Editing an antibody Fv against biphenyl 2,3-dioxygenase

The target came from bacterial biphenyl 2,3-dioxygenase: MQITIAKKDEILEGGRKMFAVGEKRLALFNVGGEYYCIGDICSHDDGPVAEGECDGYSIECPRHGAKFDLRDGSVLSFPAIRGIPSYPVEIVGDELTIDIDELLDTLSS

The starting Fv, numbered sequentially along each chain, was: VH: EVQLQQSGAELVKPGASVKLSCTSSGFKYEIPLDQWVKQRPEEGLEWIGRIDTKKGKIKYDPKFQGKATITVDTSSNTAYLQLNSLTSEDTALYYCTRGDYVRIFGMNYWGQGTLVTVSA VL: DIQMTQSPASLSASVGETVTITCRASGNIRFKLSWFQQKQGKSPQLLVYSGSLREDGVPSRFSGSGSGTQYSLKINSLQPEDFGTYYCQHSKSKPSTFGGGTKLEIK

Modelled complex:
Amino acid sequence: MQITIAKKDEILEGGRKMFAVGEKRLALFNVGGEYYCIGDICSHDDGPVAEGECDGYSIECPRHGAKFDLRDGSVLSFPAIRGIPSYPVEIVGDELTIDIDELLDTLSS
Amino acid sequence: EVQLQQSGAELVKPGASVKLSCTSSGFKYEIPLDQWVKQRPEEGLEWIGRIDTKKGKIKYDPKFQGKATITVDTSSNTAYLQLNSLTSEDTALYYCTRGDYVRIFGMNYWGQGTLVTVSA
Amino acid sequence: DIQMTQSPASLSASVGETVTITCRASGNIRFKLSWFQQKQGKSPQLLVYSGSLREDGVPSRFSGSGSGTQYSLKINSLQPEDFGTYYCQHSKSKPSTFGGGTKLEIK
């Protein structure tokens, strides 16, 4: 199920938007006109990551310095040893959309 | 325009049962969660329980087990809260609430509340 | 079950002041905390979700913060329309319990 998470004009170049789908905190980034969406959860401590420093495609967790790749959620540096979720962004007109099927599997806790 | 429309106020006798309704409209996406909240006069909010209509699962706060029954008619977009064996402790305002997938965990839309008064 | 302790239970402040309301969870709720405002005679309204995310249309003078077991709602530059009762709620587990509420009175 594809849902709209933002309009293109909401997210300026280098900008980001934190939001949630159900119980899952997410973050949307505009990097050079490309849009990437990851779980806003550091795999090291389960806290938010998206408020940290962004350098190119690298997002750094503000608490312990773990880095993740915005494009696929993969680990770029210690202390994280596992990637974080990545949600491919599709552009439909002026709307940014993601598939939430995986997220819906976790809504009923 | 998103709306949660709740049924009207109820005046009931101790020991009776009552069934409250909440009809939703105007949602862009199908929302699988319907939740209920109790508020006694001049008191705080109490979570009663929820139903996940996609997975068919119902969860209650233990103190409402046997007191409350949550059901849904998906064909009419109507959720129900049944309260059994009513006492003066059940006199309260009852809210239904639902979420928008994108913004919150399940509670960014609230009905207007249904007042249940239990009086001899 | 996770219990929420909200403080203070009541608070009086003047227009233009800054106030802070606190919720403590009995266990780590991992940012799964929401803040609600309820004005007299009205349904609750969501202000903040996931610890710090502001709902659309909520003024920027409202901000949520915290981690682990301690979370706060800060209201900068109080306005007359901000009076009412504030509740936190966790969504880490079921039951999703509310805090006891904070009644904010404007002088």
């Amino acid at each position: 199920m594809q849902i709209t998470i933002a309009k293109k004009d909401e997210i300026l170049e280098g900008g980001r938007k934190m939001f949630a789908v159900g119980e899952k905190r997410l973050a949307l980034f505009n990097v050079g006109g490309e849009y990437y969406c990851i779980g806003d959860i550091c795999s090291h401590d389960d806290g938010p990551v998206a408020e940290g420093e962004c350098d190119g495609y690298s997002i750094e967790c503000p608490r312990h310095g773990a880095k993740f790749d915005l494009r696929d959620g993969s680990v770029l540096s210690f202390p994280a040893i596992r990637g974080i979720p990545s949600y491919p962004v599709e552009i439909v007109g002026d709307e940014l959309t993601i598939d939430i099927d995986e997220l819906l599997d976790t809504l009923s806790s | 325009e998103v709306q949660l429309q709740q049924s009207g106020a109820e005046l009931v006798k101790p020991g009776a049962s009552v069934k409250l309704s909440c009809t939703s409209s105007g949602f862009k996406y199908e929302i699988p969660l319907d939740q209920w909240v109790k508020q006694r006069p001049e008191e705080g909010l109490e979570w009663i329980g929820r139903i996940d209509t996609k997975k068919g699962k119902i969860k209650y706060d233990p103190k409402f087990q046997g007191k409350a029954t949550i059901t849904v008619d998906t064909s009419s977009n109507t959720a129900y809260l049944q309260l059994n064996s009513l006492t003066s402790e059940d006199t309260a305002l009852y809210y239904c609430t639902r979420g928008d997938y994108v913004r919150i965990f399940g509670m960014n839309y609230w009905g207007q509340g249904t007042l249940v008064t239990v009086s001899a | 079950d996770i219990q929420m302790t909200q403080s203070p239970a009541s608070l009086s402040a003047s227009v233009g002041e800054t106030v802070t309301i606190t919720c403590r969870a009995s266990g780590n709720i991992r940012f799964k905390l929401s803040w609600f405002q309820q004005k007299q005679g009205k349904s609750p309204q969501l202000l903040v979700y996931s610890g710090s995310l502001r709902e659309d249309g909520v003024p920027s003078r409202f901000s949520g913060s915290g981690s682990g077991t301690q979370y706060s709602l800060k209201i900068n530059s109080l306005q007359p329309e901000d009076f009412g009762t504030y509740y936190c709620q966790h969504s880490k587990s079921k039951p999703s319990t509310f805090g006891g509420g904070t009644k904010l009175e404007i002088k």

All structures and outcomes here were predicted by computer and judged at the interface, with nothing measured.

The first candidate carried heavy F105I, in CDR-H3, where the phenylalanine rested against target G22 and E23. The predicted effect was about neutral, and the starting design stayed in place. Isoleucine kept E23 but let go of G22, suggesting that the ring added little at this stage.

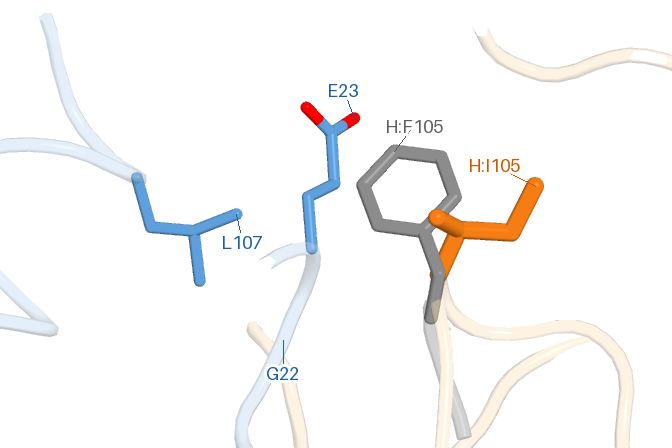
Heavy F105I is shown near target G22, E23 and L107, with the old side chain gray, the new one orange and target residues blue. In every panel, a dashed line is a polar contact in that particular model; the text follows the consensus of the predictions, so the two can differ.

Next came heavy Y101K/light L53W. The CDR-H3 tyrosine lay against target I100 and L104 and shared a backbone hydrogen bond with G22, while the CDR-L2 leucine covered target M18, F19 and R25. The pair greatly underperformed the start in silico and could not be placed reliably. Charge on a hydrophobic patch or crowding by tryptophan might have been responsible.

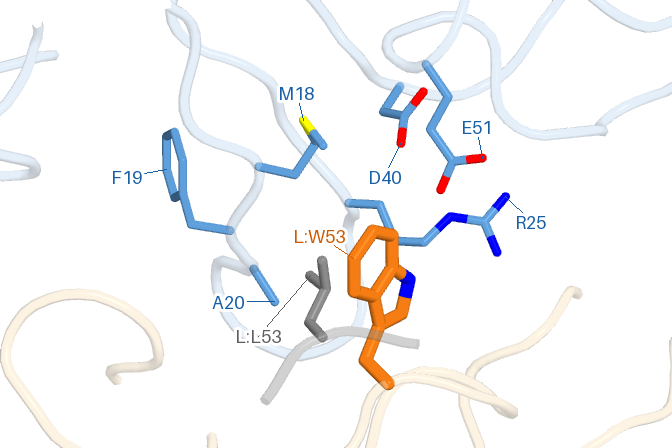
Light L53W is shown with target M18, F19, A20 and R25.

Heavy Y101D changed that same tyrosine alone. Its predicted effect was negative, with no dependable binding arrangement. A short, charged aspartate was probably a poor partner for target I100 and L104.

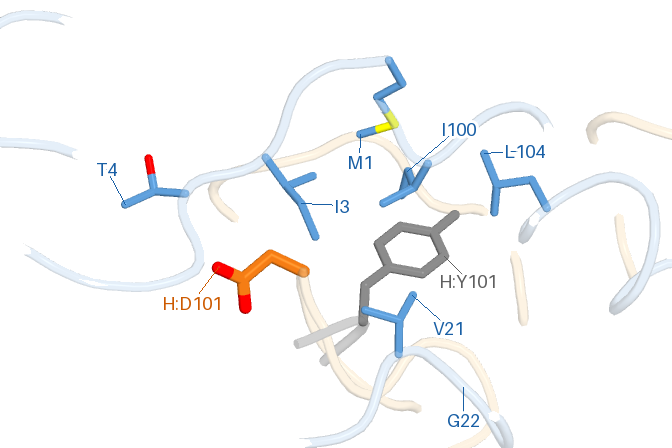
Heavy Y101D appears beside target G22, I100 and L104.

Heavy Y101L/light K94R replaced the tyrosine again, along with a CDR-L3 lysine that grazed target S109. This candidate underperformed in silico, and its placement was uncertain. Hydrophobicity alone may not have replaced the ring, although the arginine could also have mattered.

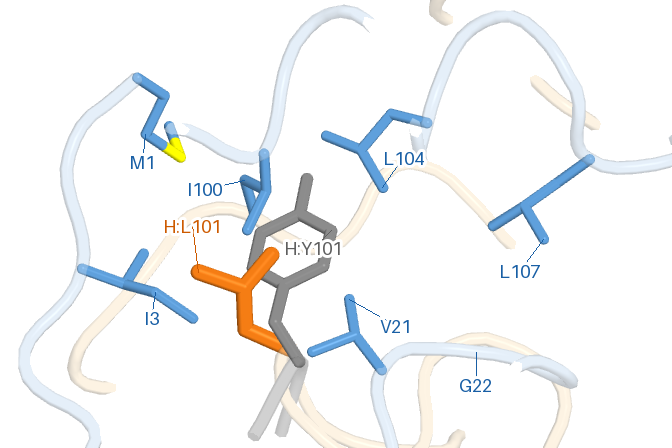
Heavy Y101L is drawn among target M1, I3, I100 and L104.

Light Y49D changed a framework tyrosine that leaned on target A20. The predicted effect was strongly negative, and the Fv found no convincing position. Trading a broad ring for a small carboxylate likely removed useful packing and put a charge beside a nonpolar surface.

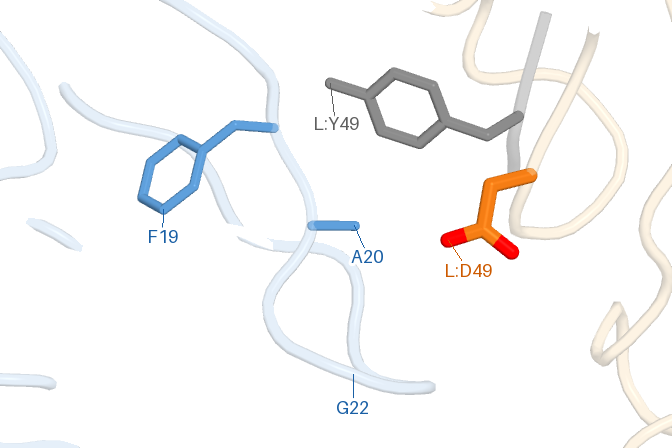
Light Y49D is shown near target F19, A20 and G22.

Heavy Y101I/light L53D revisited the tyrosine beside target I100 and the leucine over target F19. The predicted effect was negative, and no clear complex emerged. Aspartate might have complemented target R25, but both edits removed nonpolar surface, a plausible cost.

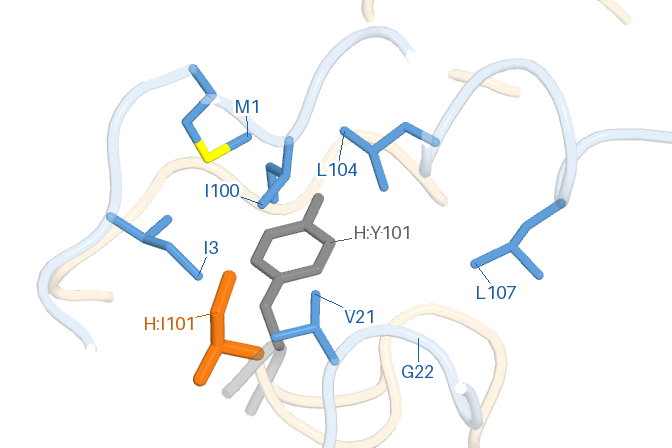
Heavy Y101I appears with target M1, I3, I100 and L104.

In heavy Y29F/light R30W, the original CDR-H1 tyrosine touched target M1 and I3, and the CDR-L1 arginine formed a salt bridge with target D46. The candidate underperformed the start by a wide margin in silico, leaving its contacts uncertain. Tryptophan could not have kept the salt bridge, but the missing tyrosine hydroxyl might also have contributed.

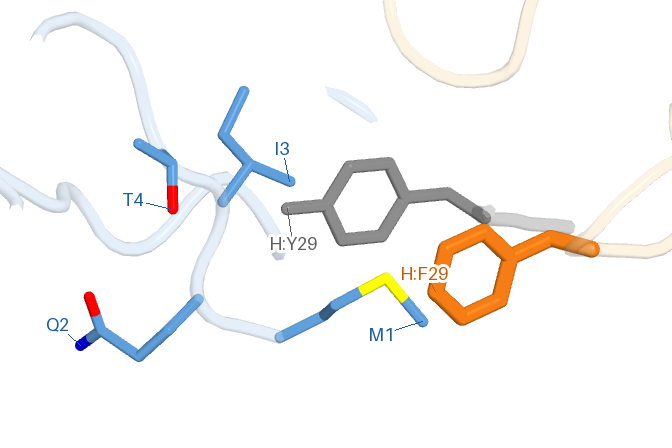
Heavy Y29F is drawn beside target M1, Q2, I3 and T4.

Heavy K28R/I104G altered two residues with only glancing contacts, the CDR-H1 lysine near target T4 and the CDR-H3 isoleucine near target G22. The predicted effect was positive, making this the best design so far. Arginine formed a salt bridge with target E95, glycine had no lasting contact, and heavy Y101 picked up target V21. The new charge pair may have helped, or the smaller residue may have let the loop settle. Both edits were carried forward.

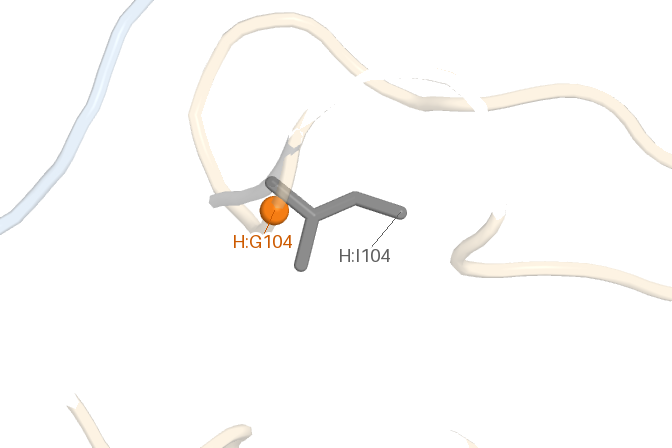
Heavy I104G is shown with no target residue close enough to draw.

On that background came light S50G/S91P. The CDR-L2 serine lay against target R25 and hydrogen-bonded to it through its own backbone, while the CDR-L3 serine just brushed target E23. This pair greatly underperformed in silico and gave no trustworthy complex. Glycine loosens a backbone and proline constrains it, so either might have distorted its loop.

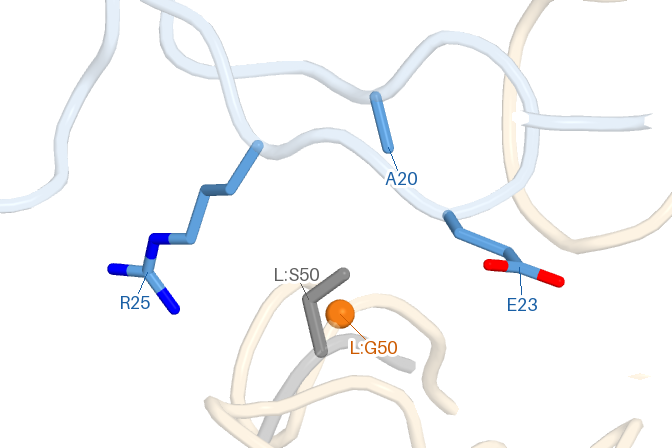
Light S50G appears near target A20, E23 and R25.

Heavy V102I/light K32L changed a CDR-H3 valine that skimmed target I3, T4 and A20, and a CDR-L1 lysine that scarcely reached target E23. It outperformed the best design so far in silico, and both edits were kept. Isoleucine nestled against target I5 and F19 and made a backbone hydrogen bond with A20, while leucine rested on target E23. Heavy R103 also bonded to the target A20 backbone, light Y49 gained target F19, and light F31 exchanged target G47 for R25, although heavy Y101 lost target V21. A closer fit along the target strand was a likely reason, but neither edit was tested alone.

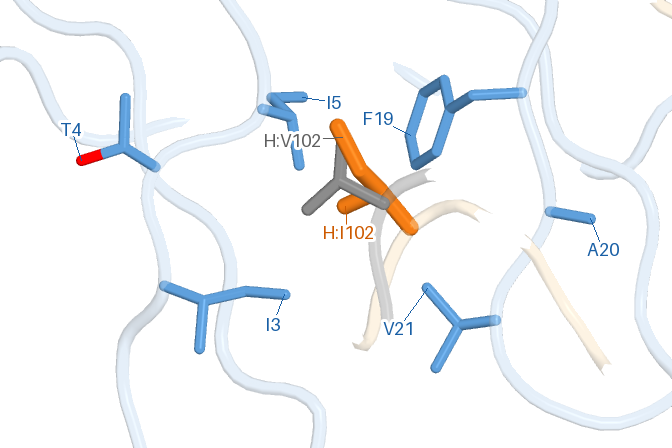
Heavy V102I is shown among target I3, I5, F19 and A20.

The next candidate was heavy Y101F/G104D. By then the tyrosine covered target M1, I3, I100 and L104, and the glycine shared a backbone hydrogen bond with target A20. The predicted effect was negative. Both replacements kept those contacts, aspartate added packing against A20, and heavy F105 reached target L104. However, light F31 lost target R25 and light Y49 lost target F19. Those losses, the absent hydroxyl or a partly buried charge could each have been the cost.

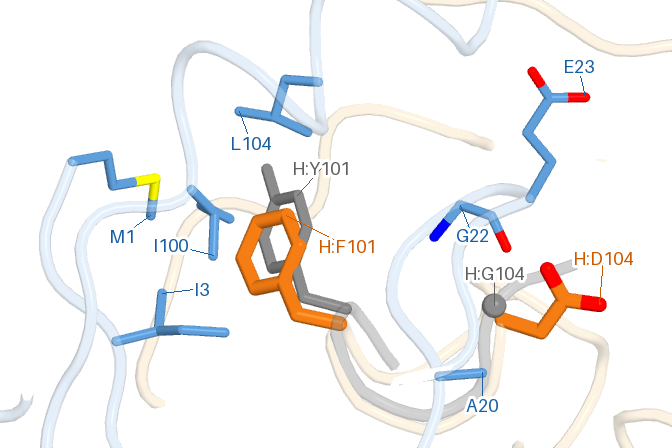
Heavy Y101F/G104D is drawn with target M1, I3, A20, I100 and L104.

Light F31E replaced a CDR-L1 ring that now lay against target R25 and I41. Its predicted effect was positive, and it became the best design so far. Glutamate made no persistent contact, and light D56 came close to the similarly charged target E10. The contacts did not explain the gain.

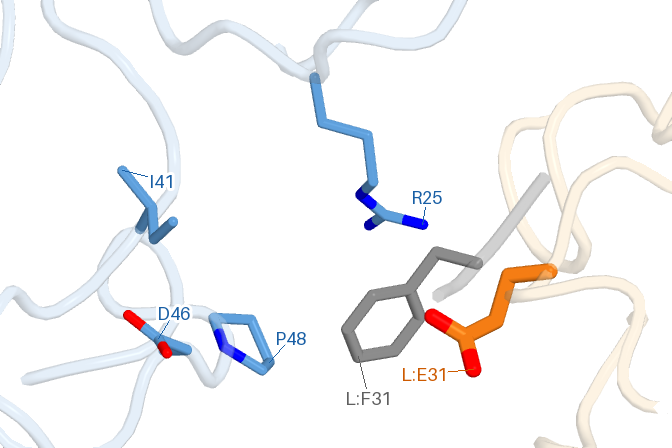
Light F31E appears with target R25, I41, D46 and P48.

Heavy K55N/F105I changed a CDR-H2 lysine that now only grazed target S108, and the phenylalanine, whose contacts had spread to target L107 and S109 as well as G22 and E23. In silico it underperformed severely, with no reliable placement. The earlier neutral result for heavy F105I cast suspicion on the asparagine, but the ring might have become more important since then.

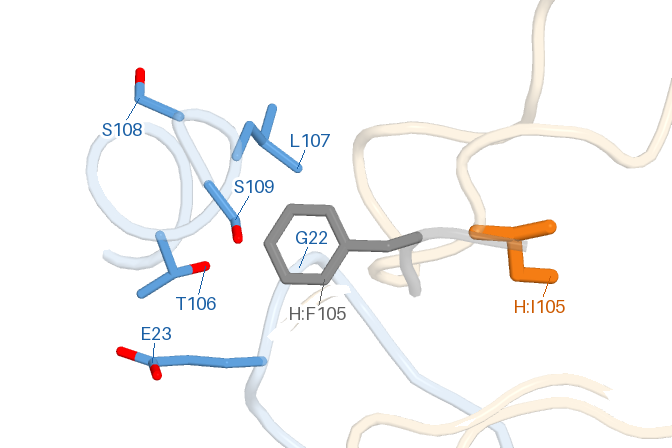
Heavy F105I is laid onto the earlier design's pose, near target G22, E23, L107 and S109.

Light E31R/P95E edited positions in CDR-L1 and CDR-L3, neither in steady contact with the target. The predicted effect was negative. Arginine sat near the positive target R25, and the new glutamate remained unengaged. Heavy Y29 gained target T4, but light R30 lost a salt bridge it had formed with target E23. Repulsion and that lost bridge were plausible causes, though removing the proline could also have changed its loop.

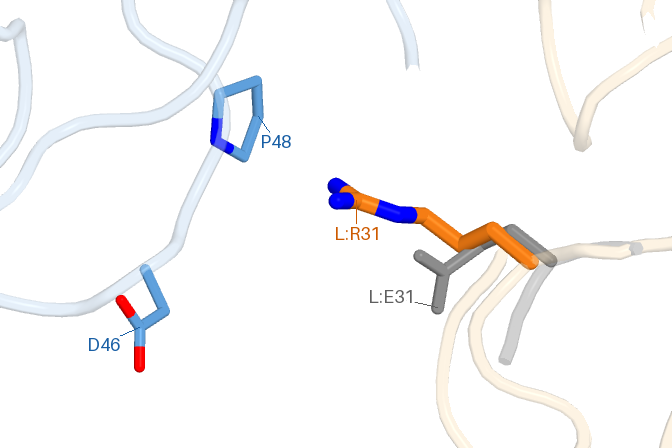
Light E31R is shown beside target D46 and P48.

Heavy K55F/light Y49W replaced the lysine at the edge of target S108 and the tyrosine over target F19 and A20. The predicted effect was strongly negative, and the binding geometry was unresolved. Tryptophan may have been too bulky for the site, although the phenylalanine could not be excluded as a cause.

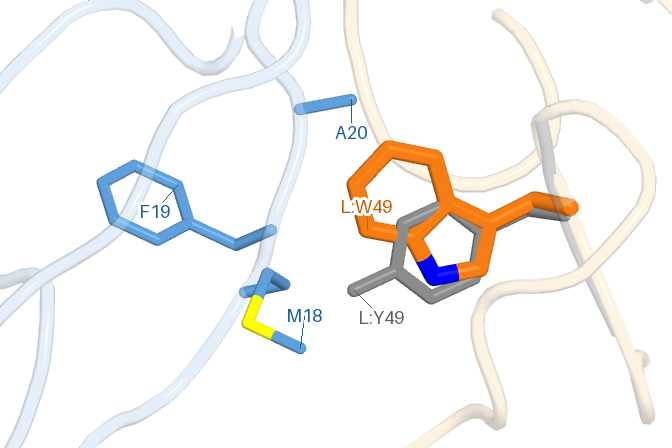
Light Y49W is laid onto the earlier design's pose, with target M18, F19 and A20.

The best design overall combined heavy K28R/V102I/I104G with light F31E/K32L. It far outperformed the start in silico and had a confidently predicted interface.

Its sequence was: VH: EVQLQQSGAELVKPGASVKLSCTSSGFRYEIPLDQWVKQRPEEGLEWIGRIDTKKGKIKYDPKFQGKATITVDTSSNTAYLQLNSLTSEDTALYYCTRGDYIRGFGMNYWGQGTLVTVSA VL: DIQMTQSPASLSASVGETVTITCRASGNIRELLSWFQQKQGKSPQLLVYSGSLREDGVPSRFSGSGSGTQYSLKINSLQPEDFGTYYCQHSKSKPSTFGGGTKLEIK

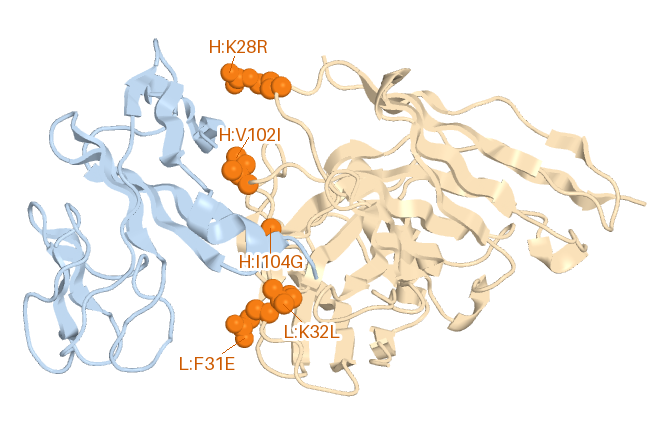
The whole final complex is shown with the target pale blue, the binder pale orange and the side chains that differ from the start as orange spheres.

Taken together, the predictions favored a CDR-H3 whose backbone paired with target A20 through heavy R103 and G104. Around that pairing they favored nonpolar packing, with heavy I102 against target I5 and F19, heavy Y101 over target M1, I3, I100 and L107, and heavy F105 across target G22, E23, L107 and S109. In CDR-H1, heavy R28 supplied a positive charge for target E95, and heavy Y29 offered a ring for target M1 and I3 and hydrogen bonds to T4.

On the light chain, the favored design kept tyrosine at 49 and leucine at 53 over target F19, with light S52 hydrogen-bonded to target R25. Light R30 and L32 met target E23 with a salt bridge and packing, and glutamate was preferred at light 31, for unclear reasons.

The clearest things to avoid were aspartate at heavy 101 or light 49. Paired edits argued less directly against the other replacements tried for those tyrosines, arginine at light 31 near target R25, and the changes tried at heavy 55 and light 53.